Scientist: The target is a putative exonuclease from Treponema primitia: MYTRRFWVDTETTGLDSRKHFAFQISYLIEENNRLLLERTLEMRPDNYKQFEFDSEAEDVHGYSKEKILSLPSESEQFGVLLEDLQQYGENRLTITGYNVSFDIYFLRALFARETALQDTRNESSKQKAKKFYDYFDYMHCDVMQLVQAYRVAGKLDLPSIELEKVCRHFGISTEGAHNSMADIVNTKAVFDRLVDR

The starting binder is a nanobody: DVQLVESGGGLVQPGGSLRLSCAASGDISNIINMGWYRQAPGKQRELVATIANGDIAVYADSVKGRFTISRDNAKNTVYLQMNSLRPEDTAVYYCNALAMATKHDFAEYWGQGTLVTVSS

Co-folded model of the target and the binder:
């Protein structure tokens, strides 16, 4: 009866999962606040020409197109993710994050590409990825939406729901920003303050 | 700039249904989330439902199973189907939209509200 959380954050080449690529995926898998796994994957797109690389995104994450294209292949890194999900995702993970629908759209796009590739490579059924919702619960937890609900209800006096400003409100340090794992740690700290522990 | 226009409010008997609409116009390309909040007289504004880009929805516990949020991306319109209405659902219903500036930084927009009254 335990709910396992999949805390996730991504760095992407832009804001639109239909034309951009997630090159960094960090996640924590927890059960009852116990850390089971911490991982950061960095990957290049297998077919980079179908993706856009926005300069505005580069200004945020600091990775040039050339650096992104030097990362390990998407297919290899997806294999690592899949092994983690096969080990920990048996009872479906609750995806949790800040504006987590953004990350979900990029993850779903990754699953769709890699599932199609495995079919064309004639791999055995034991090696095929299951569908996204075989590993993940349909009900997700978006910490951004919790912050907004509290703010609108008058329970938080915040000028905006920008993650950095929310962290500042709670006295949470945002040092070491600009990687997906640091953003997960910050999001988790905000969540703990909202749901109380 | 984004403009939000609500419609569909009105007077309804307990157990009845209403459908609210919120049409977004203007600079809507980066809207990532739209939804409904409500404020009853003498109470704080509270979340009712939100929907992200047409398929990820969040509901307040008080409305789960009775209200359904949906989004028509072609019309840039979000709908709230409200069934099994109760007197406690009486409130001004406000449309809200969030537009992404970055992944974690947002511009926020509100409509002027539409009144829903549930009474016999």
């Amino acid at each position: 009866m335990y709910t396992r959380r999949f805390w996730v954050d991504t760095e992407t080449t832009g804001l639109d999962s239909r034309k951009h690529f997630a090159f960094q995926i960090s996640y924590l898998i927890e059960e009852n606040n116990r850390l089971l796994l911490e991982r950061t994957l960095e990957m290049r797109p297998d077919n980079y020409k179908q993706f856009e690389f926005d300069s505005e995104a580069e200004d945020v994450h600091g990775y040039s197109k050339e650096k992104i294209l030097s990362l390990p292949s998407e297919s290899e890194q997806f294999g690592v993710l899949l092994e983690d999900l096969q080990q920990y995702g048996e009872n479906r993970l609750t995806i949790t994050g800040y504006n987590v629908s953004f990350d979900i759209y990029f993850l779903r796009a990754l699953f769709a590409r890699e599932t199609a590739l495995q079919d064309t490579r004639n791999e055995s059924s034991k090696q095929k990825a299951k569908k996204f919702y075989d590993y993940f619960d349909y009900m997700h937890c978006d910490v951004m939406q919790l912050v907004q609900a509290y703010r609108v209800a008058g329970k938080l006096d915040l000028p905006s729901i920008e993650l950095e400003k929310v962290c500042r409100h709670f006295g949470i340090s945002t040092e070491g920003a600009h990687n997906s794992m640091a953003d997960i740690v910050n999001t988790k700290a905000v969540f703990d303050r909202l749901v109380d522990r | 700039d984004v403009q939000l226009v609500e419609s569909g409010g009105g007077l309804v008997q307990p157990g009845g249904s209403l459908r609210l609409s919120c049409a977004a116009s203007g600079d809507i390309s980066n809207i990532i989330n739209m939804g409904w909040y409500r404020q009853a007289p003498g109470k704080q504004r509270e979340l009712v439902a939100t929907i992200a880009n047409g398929d990820i929805a969040v509901y307040a516990d008080s409305v789960k199973g009775r209200f359904t949020i949906s989004r028509d991306n072609a019309k840039n319109t979000v709908y709230l189907q409200m069934n099994s209405l109760r007197p406690e659902d009486t409130a001004v219903y406000y449309c809200n939209a969030l537009a992404m500036a970055t992944k974690h930084d947002f511009a926020e927009y509100w409509g002027q509200g539409t009144l829903v009254t549930v009474s016999s």

Where do they meet?

Colleague: All structures and effects here are computed by prediction, not measured, and numbering runs sequentially along each chain, without an antibody scheme. The target offers an acidic pocket around Asp9 and Asp103, nonpolar patches at Leu15, Phe102, Met144 and Ile161, and an acidic edge at Glu162 and Glu164. The binder's CDR3 reaches across these, beside a target helix bearing Gln145, Gln148, Ala149, Arg151 and Val152.

Scientist: What does Glu108→Asp in CDR3 do?

Colleague: It makes a poorer predicted binder, so the starting design remains the incumbent. Glu108 hydrogen-bonds to target Gln148 and forms a salt bridge with Arg151. Aspartate keeps the charge but is one carbon shorter, and may not reach them. That is only an inference, because the variant cannot be placed reliably on the target.

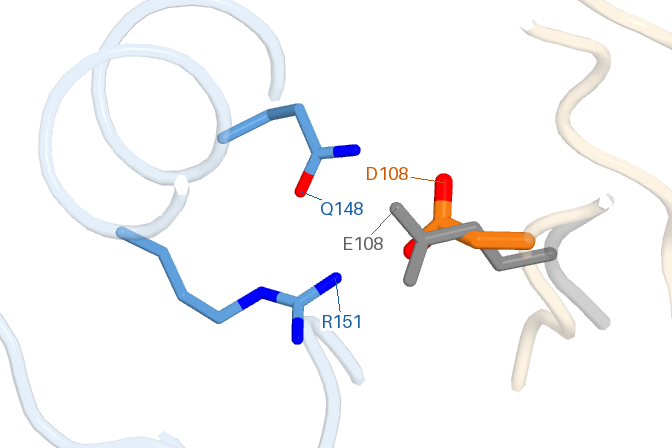
Glu108→Asp laid onto the earlier pose, with the old side chain gray, the new one orange, and target Gln148 and Arg151 blue. Dashes in these pictures mark polar contacts in a single prediction; the text follows the consensus of the predictions, so the two can differ.

Scientist: And Val58→Phe in CDR2?

Colleague: The modelled interface improves greatly, and this becomes the incumbent. Valine has no consistent contact, whereas the phenyl ring lies against Gln148, Ala149 and Val152 on the target helix, probably filling space that valine cannot. Binder Phe106 also gains a backbone hydrogen bond to target Glu162.

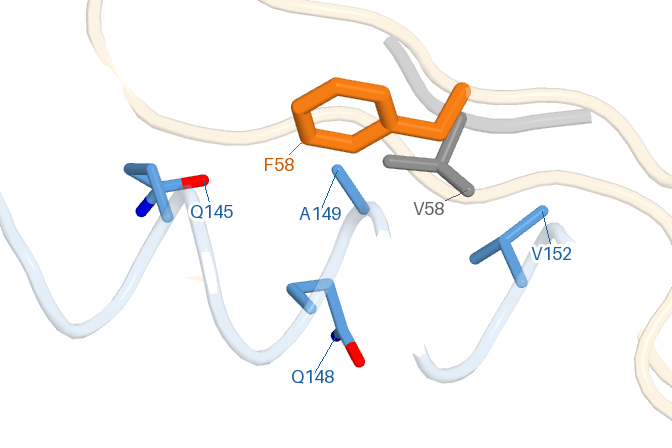
Val58→Phe by target Gln145, Gln148, Ala149 and Val152, with the old binder laid onto the new pose.

Scientist: What about Phe58→His + Asp105→Lys, in CDR2 and CDR3?

Colleague: The pair comes out far ahead in the prediction, and both mutations are carried forward. Histidine covers the same helix residues as phenylalanine. Asp105 puts a negative charge near target Glu162, while Lys105 forms a salt bridge with target Glu164, plausibly turning repulsion into attraction. Binder His104 loses some packing, and this variant alone cannot divide the credit.

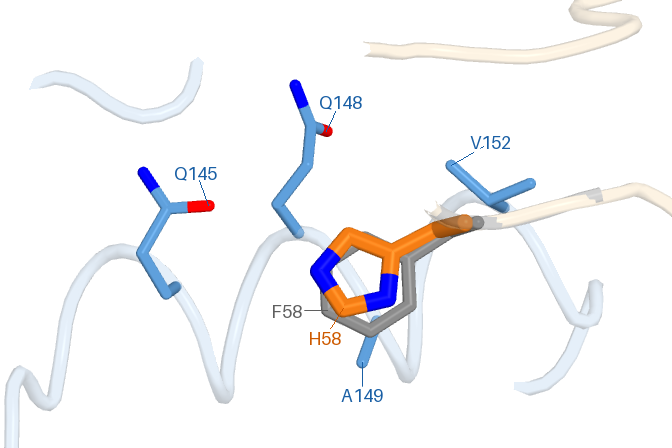
Phe58→His beside target Gln145, Gln148, Ala149 and Val152.

Scientist: What happens with His58→Phe alone?

Colleague: The prediction is essentially level, so His58 stays. Phenylalanine keeps the packing on target Gln148, Ala149 and Val152 and adds Gln145. Since either ring serves, the preceding gain appears to come from Asp105→Lys.

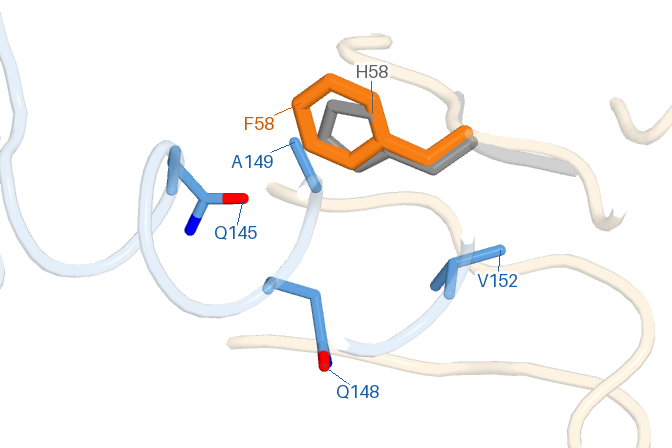
His58→Phe beside target Gln145, Gln148, Ala149 and Val152.

Scientist: How does Ile32→Val + Met100→Thr, in CDR1 and CDR3, fare?

Colleague: It falls far behind in the prediction. Position 32 still touches target Met144, but Thr100 exchanges methionine's packing on target Leu15 and Phe102 for a hydrogen bond to Asn99. The salt bridges from binder Lys103 to target Asp103 and from binder Lys105 to target Glu164 also disappear. Losing the long nonpolar side chain is a plausible cause, though the two mutations are confounded here.

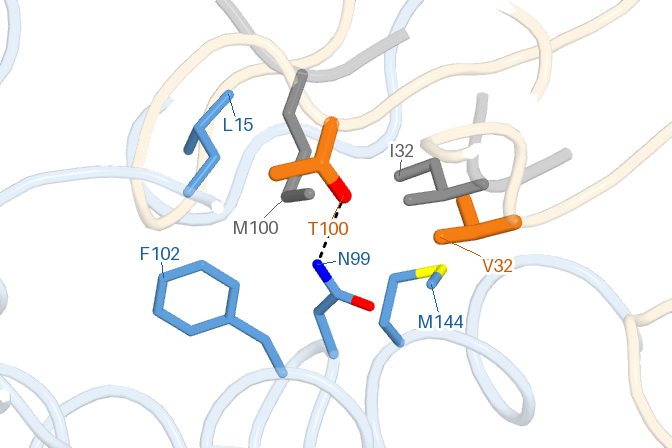
Ile32→Val + Met100→Thr with target Leu15, Asn99, Phe102 and Met144.

Scientist: And Thr102→Arg in CDR3?

Colleague: The modelled interface deteriorates sharply. Both side chains rest on target Val60. Elsewhere, binder His58 loses its contact with target Gln148, and binder His104 gains one with target Tyr98. These small changes do not explain so large a drop.

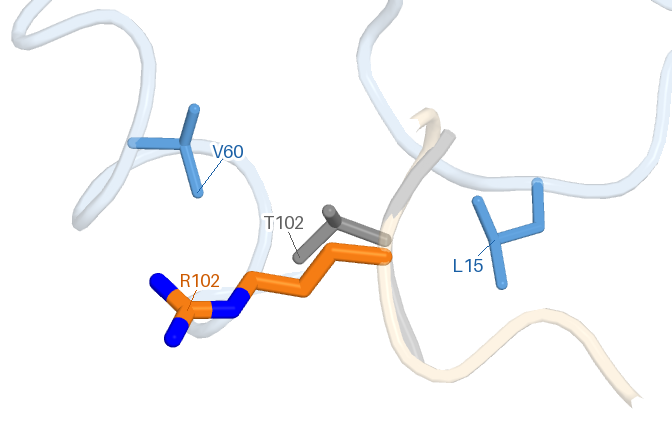
Thr102→Arg near target Leu15 and Val60.

Scientist: What does Ile32→Val do by itself?

Colleague: It leaves the prediction about unchanged, and the incumbent keeps isoleucine. Valine gives up target Met144 and only grazes Asn99, at no apparent cost. That points to Met100→Thr as the damaging half of the earlier pair.

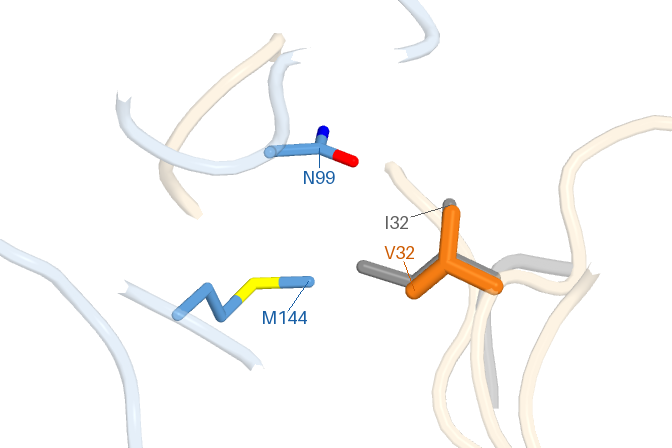
Ile32→Val with target Asn99 and Met144.

Scientist: How about Leu98→Ile in CDR3?

Colleague: This is a better predicted binder and becomes the incumbent. Both isomers sit against target Ile161, but binder Asn33 in CDR1 now hydrogen-bonds to target Gln148. Branching closer to the backbone may settle the neighbouring side chains differently, which would make the benefit indirect.

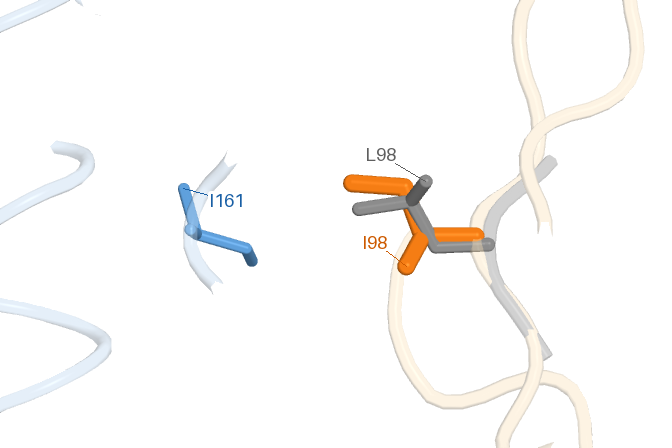
Leu98→Ile beside target Ile161.

Scientist: What comes of Tyr59→Phe + Lys103→Asp, in CDR2 and CDR3?

Colleague: A much poorer predicted binder, with a shifted pose. Binder Lys103 forms salt bridges with target Asp9 and Asp103, hydrogen-bonds to the Thr10 backbone and leans on Phe102. The aspartate replacing it touches only target Val60, and binder Ile32, Asn33 and Leu47 lose contacts too. Position 59 loses merely a glancing contact with target Val152, so repulsion from the acidic pocket is the likelier cause, although it is not isolated.

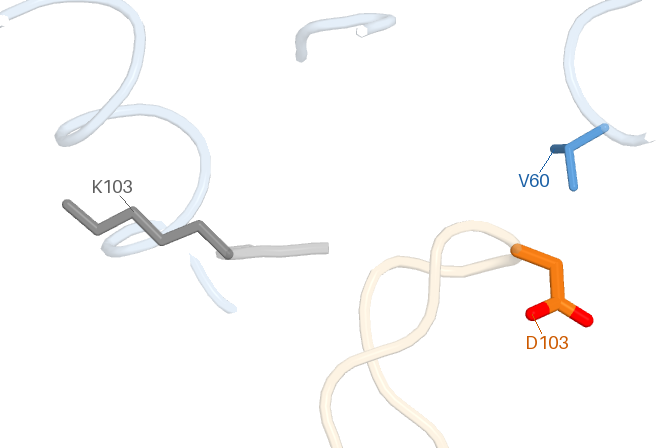
Lys103→Asp near target Val60, with the old binder laid onto the new pose.

Scientist: And Asn30→Trp + Lys105→Leu, in CDR1 and CDR3?

Colleague: The variant roughly ties in the prediction, so neither mutation is kept. Trp30 retains the contact with target Leu15 and adds Asp16. Leu105 loses the salt bridge to target Glu164 and just brushes Val60 and Glu162. A gain may offset a loss, or removing the original aspartate may matter more at 105 than supplying a positive charge.

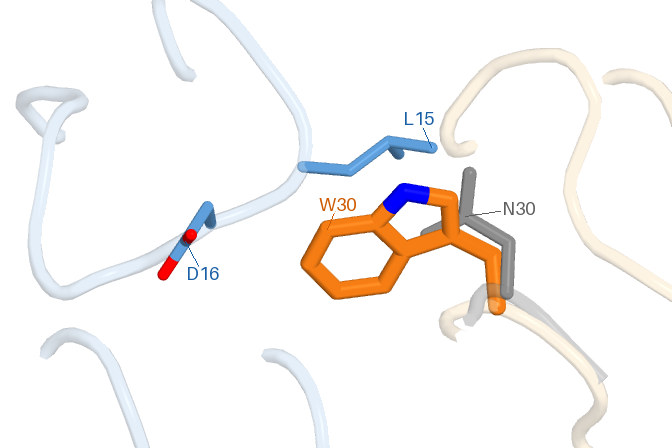
Asn30→Trp beside target Leu15 and Asp16.

Scientist: What about Ile32→Val + His58→Leu?

Colleague: It comes out behind in the prediction. In this incumbent, His58 hydrogen-bonds to both the side chain and backbone of target Gln145, besides covering Gln148, Ala149 and Val152. Leucine keeps only Gln148 and Ala149. Val32 still meets target Met144 and is neutral in the earlier background, so suspicion falls on leucine. Because phenylalanine also serves at 58 without hydrogen bonds, ring shape may matter more than polarity.

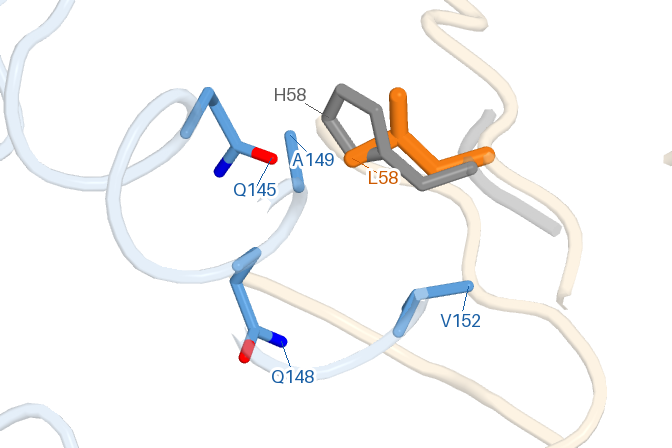
His58→Leu with target Gln145, Gln148, Ala149 and Val152.

Scientist: How does Asn33→Asp in CDR1 compare?

Colleague: The modelled interface holds steady, and Asn33 stays. The similarly sized aspartate preserves the hydrogen bond to target Gln148, which suggests that an accepting oxygen is enough here. Binder Thr50 gains packing on target Val152 with no evident benefit.

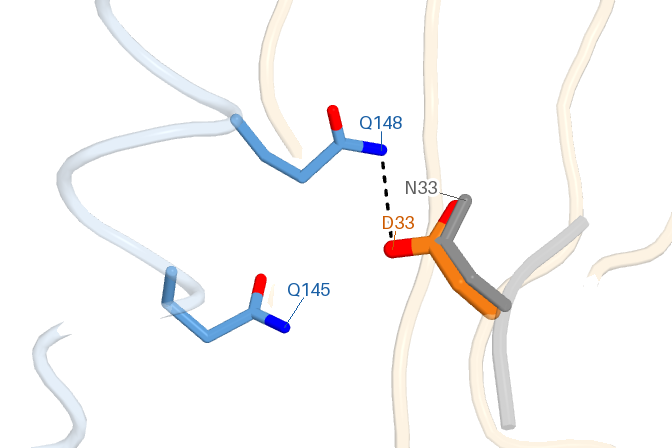
Asn33→Asp near target Gln145 and Gln148.

Scientist: And Ile32→Arg?

Colleague: The prediction puts it far behind. Arginine leaves target Met144 to lie against Asn99 and hydrogen-bond with it. Binder Asn33 switches from target Gln148 to Gln145, while binder His58 loses its hydrogen bonds to Gln145. Valine can lose Met144 harmlessly, so the trouble is more likely a long, charged side chain disturbing its neighbours.

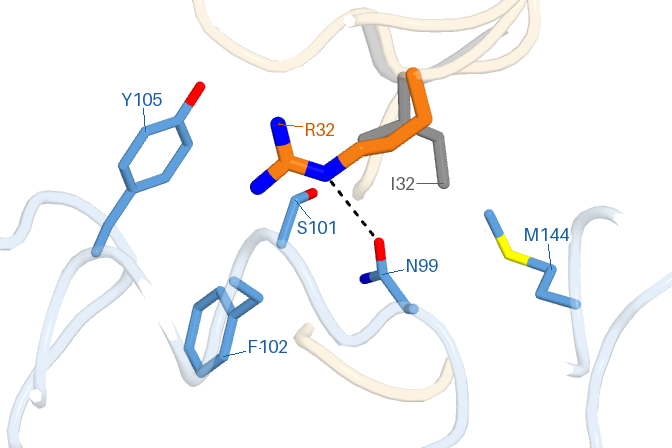
Ile32→Arg among target Asn99, Ser101, Phe102, Tyr105 and Met144.

Scientist: What does Asn30→Tyr + Thr50→Leu, in CDR1 and CDR2, give?

Colleague: The modelled interface deteriorates. Tyr30 touches target Leu15 just as asparagine does. Leu50 presses on target Gln148 and Val152, which threonine hardly reaches, but binder His58 loses its hydrogen bond to the backbone of target Gln145. Leucine may crowd the histidine, though neither mutation is tested alone.

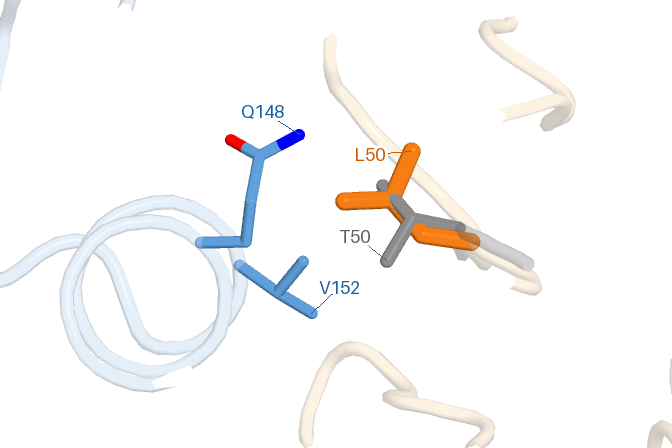
Thr50→Leu beside target Gln148 and Val152.

Scientist: How about His58→Tyr + Ile98→Leu?

Colleague: That is a far poorer predicted binder. Tyr58 keeps target Ala149 and Val152 but loses Gln148 and the hydrogen bonds to Gln145. Leu98 still meets target Ile161, yet the bonds from binder Asn33 to target Gln148 and from binder Lys103 to target Thr10 vanish. Undoing the gain at 98 probably contributes, and tyrosine's hydroxyl may fit badly where phenylalanine is tolerated, but their shares are unknown.

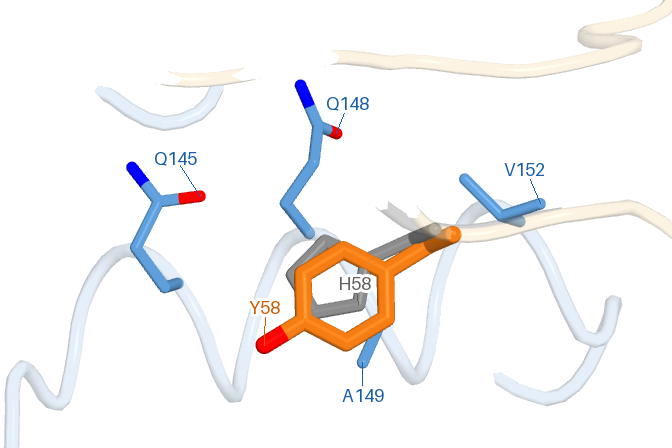
His58→Tyr with target Gln145, Gln148, Ala149 and Val152.

Scientist: Which design is best overall?

Colleague: The one carrying Val58→His + Leu98→Ile + Asp105→Lys. It is a far better predicted binder than the start, with a confidently modelled interface: DVQLVESGGGLVQPGGSLRLSCAASGDISNIINMGWYRQAPGKQRELVATIANGDIAHYADSVKGRFTISRDNAKNTVYLQMNSLRPEDTAVYYCNAIAMATKHKFAEYWGQGTLVTVSS

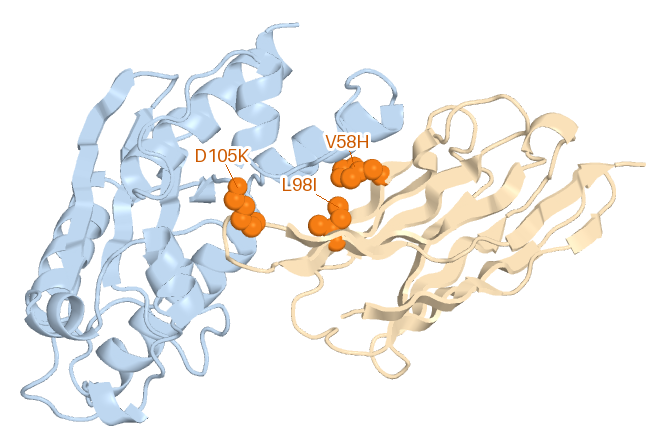
The whole final complex, with the target pale blue, the binder pale orange, and the changed side chains His58, Ile98 and Lys105 as orange spheres.

Scientist: So what does this target want from a binder?

Colleague: The predictions favor a CDR3 that complements the target's acidic surface: lysine at 103 in the pocket of target Asp9 and Asp103, and lysine, or perhaps simply no acid, at 105 beside target Glu162 and Glu164. Around these they favor nonpolar packing, with binder Met100 on target Leu15 and Phe102, binder Ile98 on target Ile161, and binder Phe106, never varied, on target Met144 and Ile161.

Against the target helix, they favor histidine or phenylalanine at binder position 58, supported by a small hydrogen-bond acceptor at 33 and a compact nonpolar residue at 32.

On the binder, they argue against arginine at 32 or 102 and against shortening Glu108. With less certainty, because the mutations come in pairs, they also disfavor aspartate at 103, threonine at 100, leucine or tyrosine at 58, and extra bulk at 50.